# A nanobody against an ArsR-type helix-turn-helix protein

The target, an HTH arsR-type domain-containing protein from Actinomycetes: MAATQQYVYPDRDEIRIEAVLAALADPVRLDMVRQLADAGSEISCSGFDVAVTKSTLTHHLRTLREAGIIMGRQQGTARYNSLRRNDLDELFPGLLQGVLAARR

The starting nanobody: QVQLQESGGGLVQAGGSLRLSCAASGSGIRIWYMDWDRQAPGKQRELVATINFDDQTNYADSVKGRFTISRDNAKNTVYLQMNSLKPEDTAVYYCNATISERGGPAYQYWGQGTQVTVSS

A model of the two together, with the target as the first chain:
């Protein structure tokens, strides 16, 4: 049964702006969010183009998940990540757009 | 307790159409992903189509252009419209979903499957 490793993440009404901002205040996590936005689809854990260890990637994904920025699903042995774009856009209009447009 | 129920399978001639439904029982749930997988005899289960919480869809190459996944959130139901069916589409079709109850973790649930048989 594949239900033994499910994660807890905030419901839409539990997402806090300071947690989102803290999660985005890291160059690797910001790049991961850009990759998800550019792909317009889900990305597997190994599919992120980042130069970090697997354990560091796992911690980054947890930070993004716990802030409410991403959601994931399990398929077989792989976990795929998606941006909670509509939730973030509804709660914080313009925030994600501004973050993604930033180049510095 | 969340349960998934598939329906709409059956026997159809090649070139025909079927529409599968998968309904999730439960109140106070959020459905993040709903997928259709299939398993033919002697073969491994494969992903056919997926739809996520933002209505983004993906399809296996073997069904692109013929199958369409959609959902009705008010009914907690996902549909798989299968057109231009081929004998190779013969399989048991399973829905599965990633669902959370309010304030709780998300779990993956599976239906019992519905048989689709496409005769030549």
């Amino acid at each position: 049964m594949a239900a033994t490793q499910q994660y807890v993440y905030p419901d839409r009404d539990e997402i806090r702006i300071e947690a989102v901002l803290a999660a985005l205040a890291d160059p690797v996590r910001l790049d991961m969010v850009r990759q998800l936005a550019d792909a317009g689809s889900e990305i597997s854990c190994s599919g992120f183009d980042v130069a970090v260890t697997k354990s560091t990637l796992t911690h980054h994904l947890r930070t993004l998940r716990e802030a409410g920025i991403i959601m994931g699903r399990q398929q077989g042995t792989a976990r795929y990540n998606s941006l909670r774009r509509n939730d973030l856009d509804e709660l914080f209009p313009g925030l994600l757009q501004g973050v993604l447009a930033a180049r510095r | 307790q969340v349960q998934l129920q598939e329906s709409g399978g059956g026997l159809v001639q090649a070139g025909g159409s079927l529409r599968l439904s998968c309904a999730a029982s439960g109140s106070g749930i959020r459905i993040w992903y709903m997928d259709w997988d299939r398993q033919a005899p002697g073969k491994q289960r494969e992903l056919v189509a997926t739809i996520n919480f933002d209505d983004q869809t993906n399809y296996a190459d073997s069904v692109k252009g013929r199958f369409t996944i959609s959902r009705d959130n008010a009914k907690n139901t996902v549909y798989l419209q299968m057109n231009s069916l081929k004998p190779e589409d013969t399989a048991v079709y399973y829905c599965n979903a990633t669902i959370s109850e309010r304030g709780g973790p998300a779990y993956q649930y599976w239906g019992q499957g519905t048989q689709v048989t496409v005769s030549s």

The site spanned the target's N-terminal loop from Gln6 to Asp11, a loop from Gly40 to Glu42, strands carrying Met71, Arg73 and Ser82, and the run from Arg84 into a helix at Asn86 and Asp87. Residues are numbered sequentially along each chain, without an antibody numbering scheme.

All structures and binding outcomes here were computed, and none was measured. Each mutant was built on the best design so far, the template, and compared with it.

## CDR2 and the target's strands

The first mutant paired D54E in CDR2 with Q108R in CDR3, and predicted binding was about unchanged. The binder's Asp54 had hydrogen-bonded to the target's Asn86. The longer glutamate did so too, while lying along Leu83 to Asn86 and bonding to the backbone there. The binder's Arg108, however, sat near the target's like-charged Arg73. Neither mutation was kept.

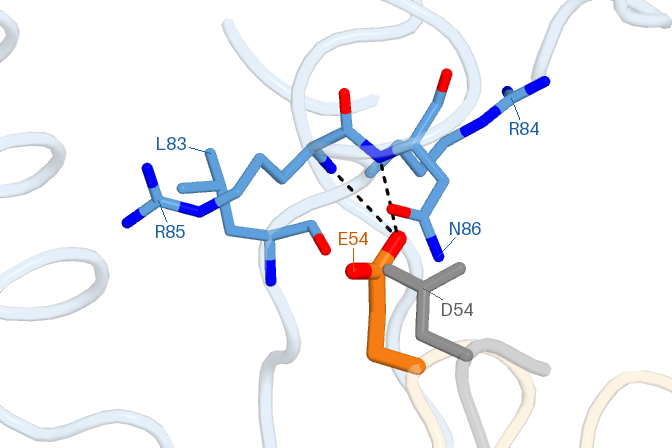
D54E beside target residues Leu83 to Asn86, with the old side chain in gray, the new one in orange and the target's residues in blue. Only one of the repeated predictions is pictured each time, with dashes for its possible hydrogen bonds; the text follows the consensus of the predictions, so the two can differ.

Y33I in CDR1, F53L in CDR2 and G103N in CDR3 together gave a large predicted loss. The binder's Tyr33 had covered the target's Met71 to Arg73, and its Phe53 had rested on Met71 and Ser82 to Arg84. Both rings were now gone, but without a reliable model of the complex, no single mutation could be blamed.

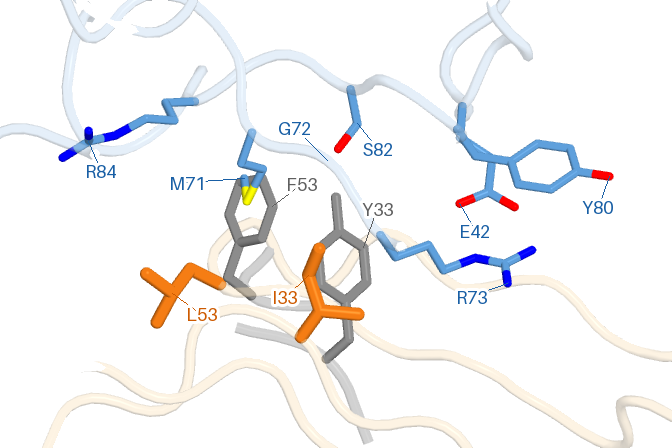
Y33I and F53L near the target's Met71, Arg73, Ser82 and Arg84.

With D54Y alone, computed binding went down sharply, and the nanobody found no convincing placement. An aromatic ring probably made a poor substitute for the small carboxylate that had bonded to the target's Asn86 at the start of the helix.

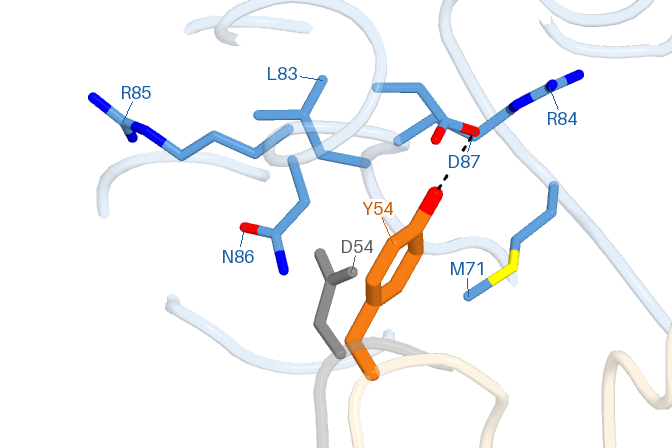
D54Y near the target's Arg84, Arg85, Asn86 and Asp87.

A mutant combining F53N with P105Y and A106I in CDR3 was predicted to bind far worse. The binder's Pro105 had touched the target's Val8, while its Ala106 paired with the backbone of Tyr7 and leaned on Tyr9. Bulkier residues may have upset this close fit, though the structure was too uncertain to separate their effect from that of F53N.

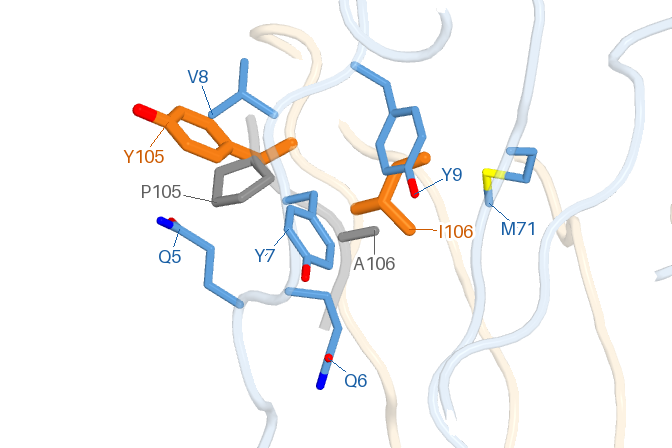
P105Y and A106I along the target's Gln6 to Tyr9.

## Around the target's Arg73

On its own, Q108R weakened predicted binding. The arginine kept the glutamine's hydrogen bond to the backbone of the target's Gln74 and added one to Gln75, but it again came close to Arg73. Repulsion may have outweighed the new bond. This also suggested that D54E had offset a cost in the first mutant.

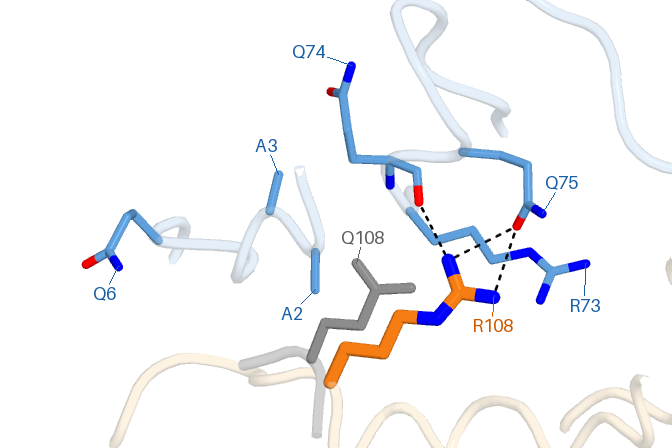
Q108R near the target's Arg73, Gln74 and Gln75.

For D35Y in CDR1, together with F53Q and S100G in CDR3, the predicted effect was strongly negative. The binder's Asp35 had formed a salt bridge with the target's Arg73, which tyrosine could only lean against. Gln53 still touched the target's Met71 and bonded to Asp87, but left Ser82 to Arg84. Position 100 made no lasting contact either way.

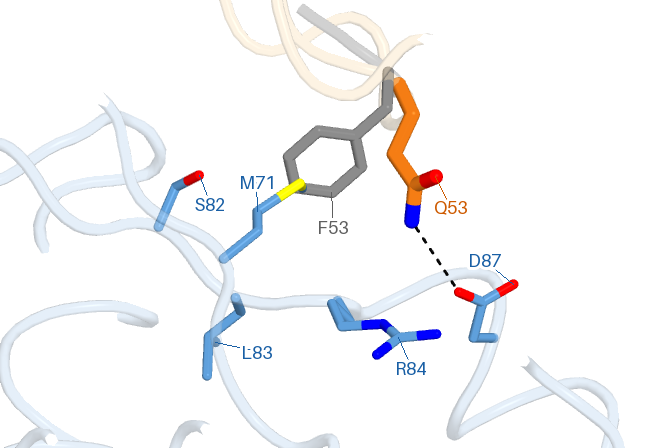
F53Q among the target's Met71, Ser82, Arg84 and Asp87.

D35E with D54Y also brought a large predicted loss, leaving no dependable pose. Since D54Y had done the same alone, this said little about whether glutamate at the binder's position 35 could serve the target's Arg73.

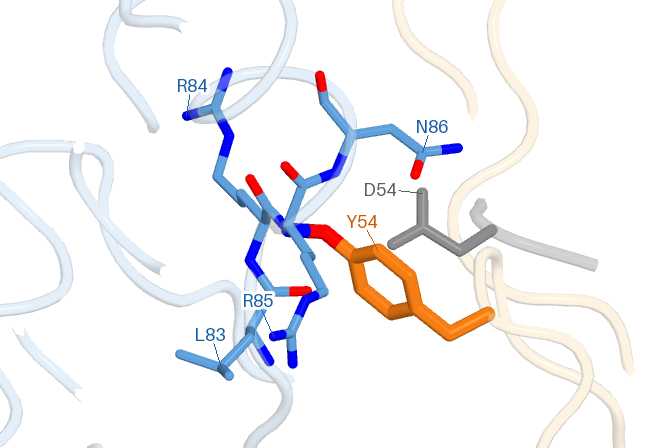
D54Y beside target residues Leu83 to Asn86.

## CDR3 and the N-terminal loop

Computed binding went down with F53W, G103Y and Q108H. The binder's Trp53 kept the target's Met71 and Arg84 but lost Ser82 and Leu83, and His108 gave up the hydrogen bond to Gln74. Tyr103 preserved the glycine's backbone bond to the target's Asp11 and reached Asp13 and Glu14. The additions apparently did not cover the losses.

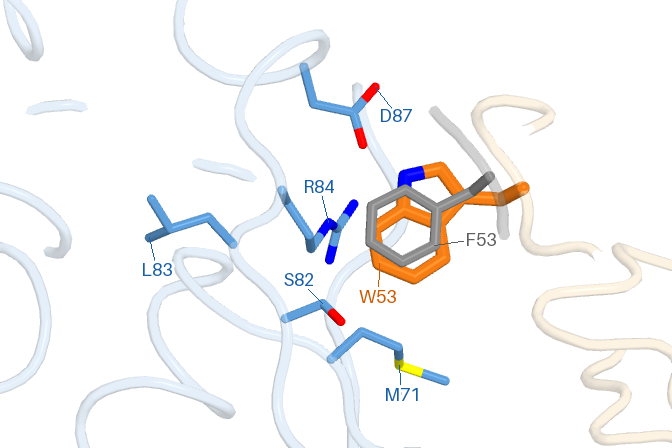
F53W against the target's Met71 and Ser82 to Arg84.

Y107E, in CDR3, strengthened predicted binding and became the template. Glutamate lay against the target's Gln6 just as tyrosine had, so the local contacts did not explain the gain. Elsewhere, the binder's Thr50 bonded to the target's Arg73 and its Asp54 settled against Arg85, while its Tyr33 lost a bond to Ser82.

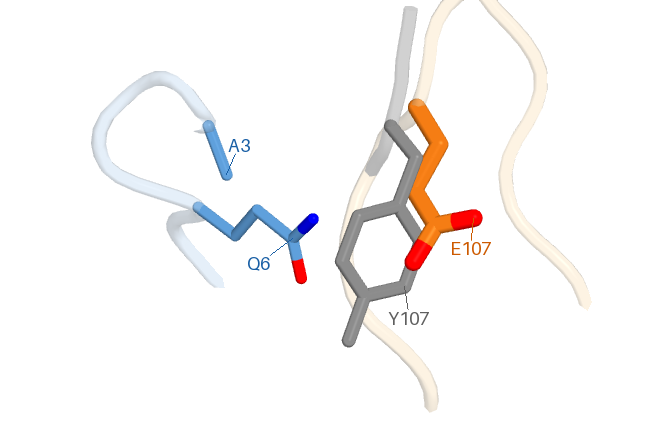
Y107E beside the target's Ala3 and Gln6.

## The Met71 surface and its rim

The Y33R mutant was predicted to bind far worse, with no trustworthy placement on the target. The binder's Tyr33 had lain across the target's Met71 and Arg73. Arginine probably both removed a flat packing surface and brought a positive charge too near Arg73.

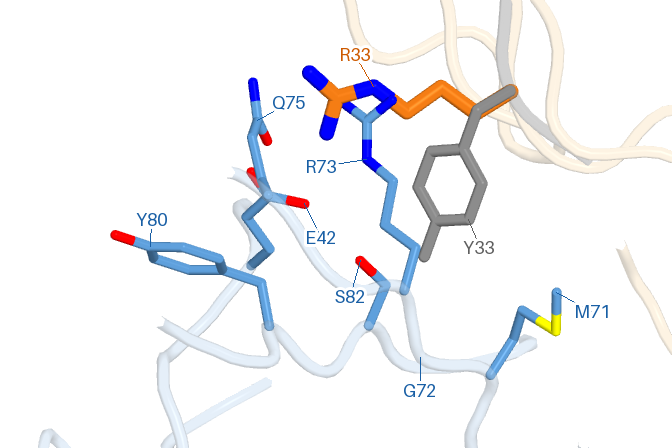
Y33R laid onto the template's pose, near the target's Met71, Gly72, Arg73 and Ser82.

F53S with E101R in CDR3 gave a predicted gain, and both were carried forward. Serine only grazed the target's Met71 and Asn86, giving up the phenylalanine's broad contact, and position 101 had no stable partner before or after. Meanwhile the binder's Trp32 reached the target's Tyr9, its Tyr33 regained Ser82, and its Asp37 bonded to Gln75. A smaller residue may have let its neighbors settle, but neither mutation was tested alone.

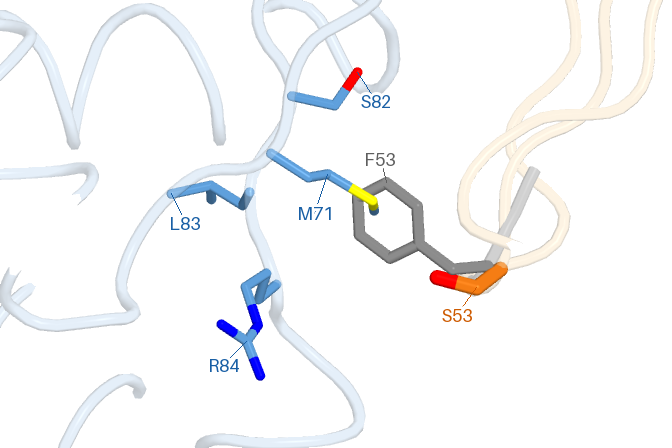
F53S facing the target's Met71, Ser82, Leu83 and Arg84.

Predicted binding was much weaker with D54R, and the complex could not be modelled reliably. By now the binder's Asp54 touched the target's Met71 and bonded to the backbone of Arg85 and Asn86. Exposed backbone NH groups at the start of a helix generally welcome a carboxylate, which could explain why glutamate had been tolerated and tyrosine and arginine were not.

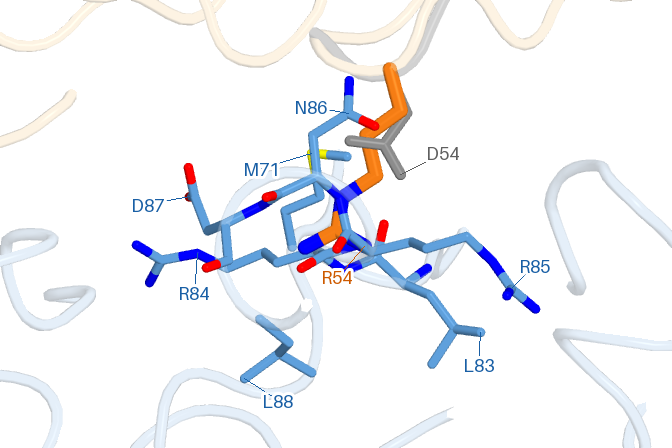
D54R laid onto the template's pose, near the target's Met71 and Arg84 to Asp87.

Combining Y33R with D54S sent computed binding far down, again without a credible pose. Serine lacked the charge that the binder's Asp54 had offered the helix, but Y33R had been very costly alone, so the serine's share was unclear.

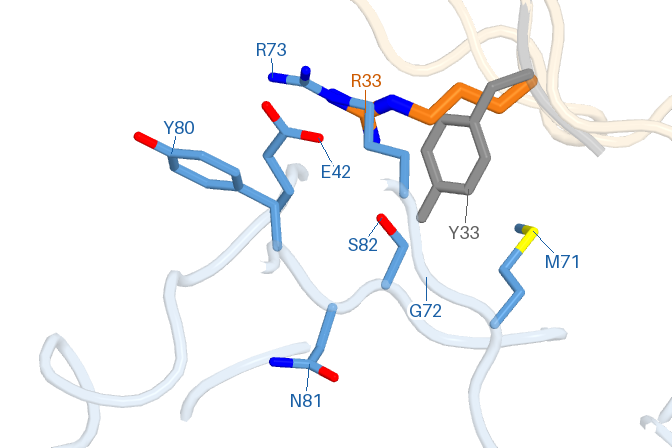
Y33R laid onto the template's pose, beside the target's Met71, Arg73, Tyr80 and Ser82.

Q56L in CDR2, with T98Q and Q108R in CDR3, was predicted to bind better and became the template. Leucine kept contact with the target's Ser41 but left Gly40. Where the binder's Thr98 had only brushed the strand, the longer glutamine hydrogen-bonded to the target's Tyr9 and the backbone of Gly72. Arg108 lost the bond to Gln74 and now hardly met Arg73, and the binder's Asp35 lost its salt bridge. Gln98 offered a plausible, though unisolated, reason for the gain.

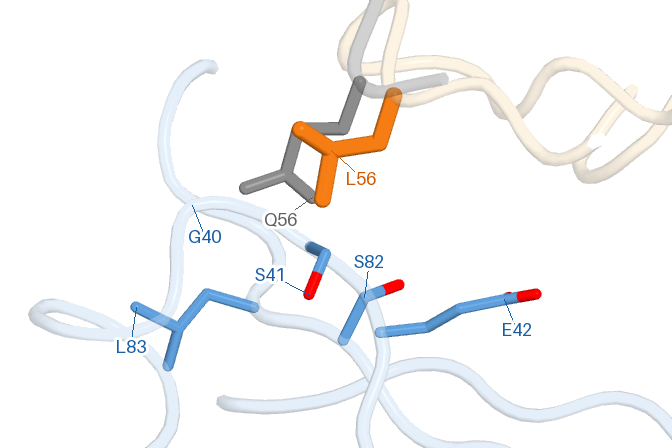
Q56L beside the target's Gly40, Ser41 and Glu42.

A large predicted loss followed Y33S, N52T in CDR2 and R102K in CDR3. The binder's Ser33 touched only the target's Arg73, abandoning Met71 and Gly72. Thr52 contacted the target's Glu42, whereas asparagine had touched Met71 and bonded to Ser82. Lys102 gained a salt bridge to Asp11, which apparently could not make up for the thinner coverage of the strands.

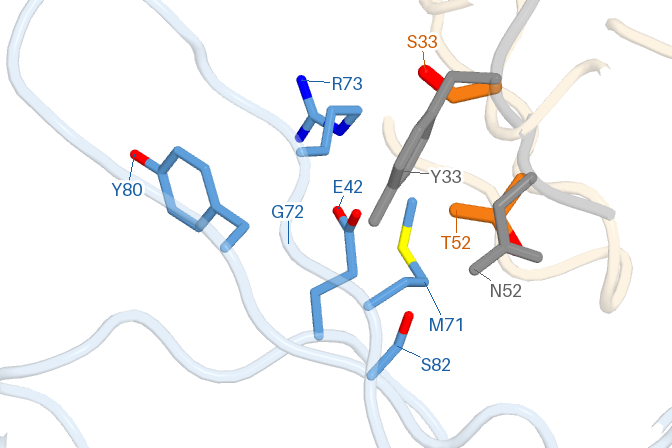
Y33S and N52T near the target's Glu42, Met71, Arg73 and Ser82.

With Y33L alone, the predicted effect was strongly negative. Leucine kept the target's Arg73 but lost Met71 and Gly72, including the tyrosine's backbone hydrogen bond. The binder's Gln98 also lost its bonds to Tyr9 and Gly72. Hydrophobicity alone seemed insufficient here, with the tyrosine's ring and hydroxyl probably helping to seat nearby residues.

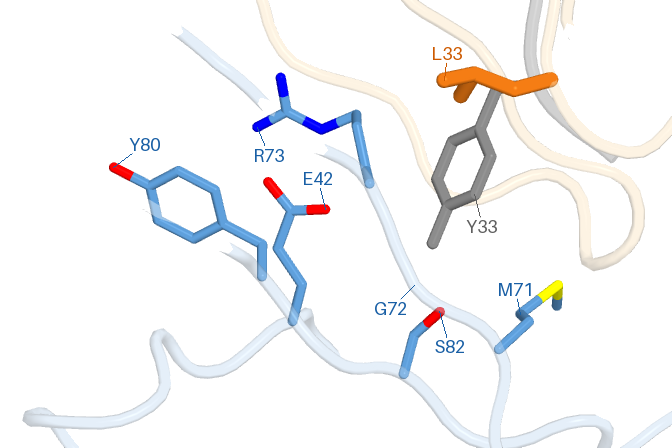
Y33L facing the target's Met71, Gly72 and Arg73.

## The tip of CDR3

G103L made predicted binding much weaker. The backbone bond from the binder's position 103 to the target's Asp11 disappeared and the nanobody shifted, bringing its Arg30 near the target's like-charged Arg12. Glycine may have eased the loop's turn, although tyrosine had kept that bond in an earlier mutant, so size alone was not the explanation.

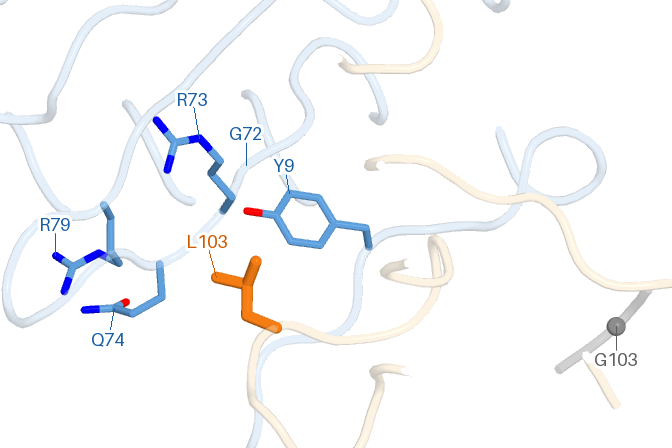
G103L with the old binder laid onto the new pose, near the target's Tyr9, Gly72, Arg73 and Gln74.

P105K left computed binding essentially level. Lysine kept the proline's contact with the target's Gln6 and added Val8, suggesting some tolerance at this position. The template stayed as it was.

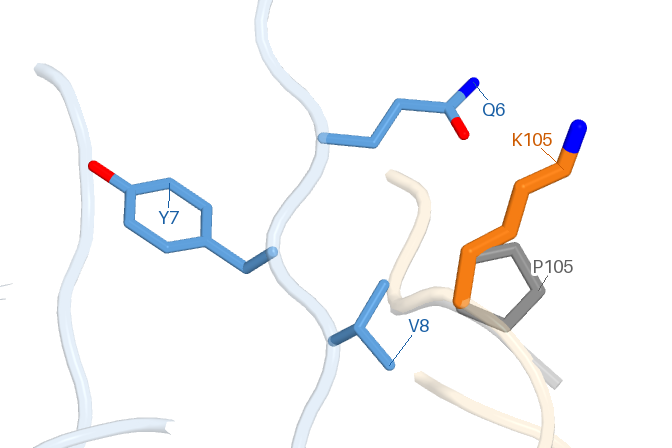
P105K along the target's Gln6, Tyr7 and Val8.

## What this target wants from a binder

The best design carried F53S, Q56L, T98Q, E101R, Y107E and Q108R. It was predicted to bind far better than the starting nanobody, with a confidently modelled interface.

Its sequence: QVQLQESGGGLVQAGGSLRLSCAASGSGIRIWYMDWDRQAPGKQRELVATINSDDLTNYADSVKGRFTISRDNAKNTVYLQMNSLKPEDTAVYYCNAQISRRGGPAERYWGQGTQVTVSS

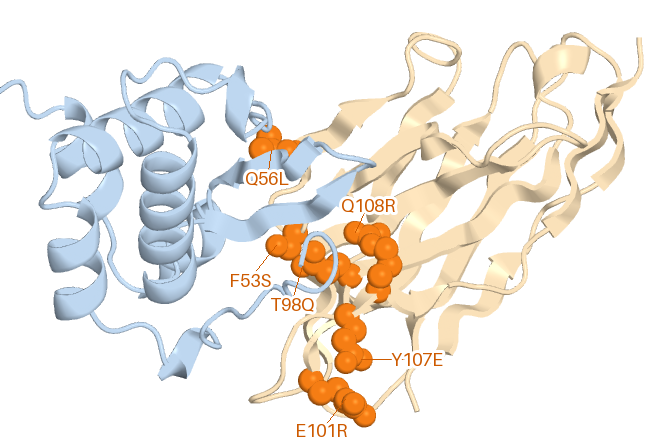
The final complex, with the target in pale blue, the binder in pale orange and the side chains that differ from the start as orange spheres.

The predictions favored tyrosine at the binder's position 33, spread over the target's Met71 to Arg73, and an acidic residue at 54, facing the backbone of Arg85 and Asn86. Around these, the best design placed Trp32 against the target's Tyr9, Met71 and Arg84, and used Arg30 to pair with Asp87 and Asn52 to bond with Ser82. Position 53 did not need a ring, as serine served there alongside E101R.

In CDR3, the predictions favored glycine at 103, bonded to the target's Asp11, and glutamate over tyrosine at 107. The best design also kept a small Ala106 paired with the backbone of Tyr7, and its polar Gln98 linked Tyr9 to Gly72.

They argued against leucine or arginine at 33, tyrosine or arginine at 54, and leucine at 103. Positive charge close to the target's Arg73 also looked unfavorable: Arg108 carried a predicted cost alone, and was retained only in a combination where it had little contact with that residue.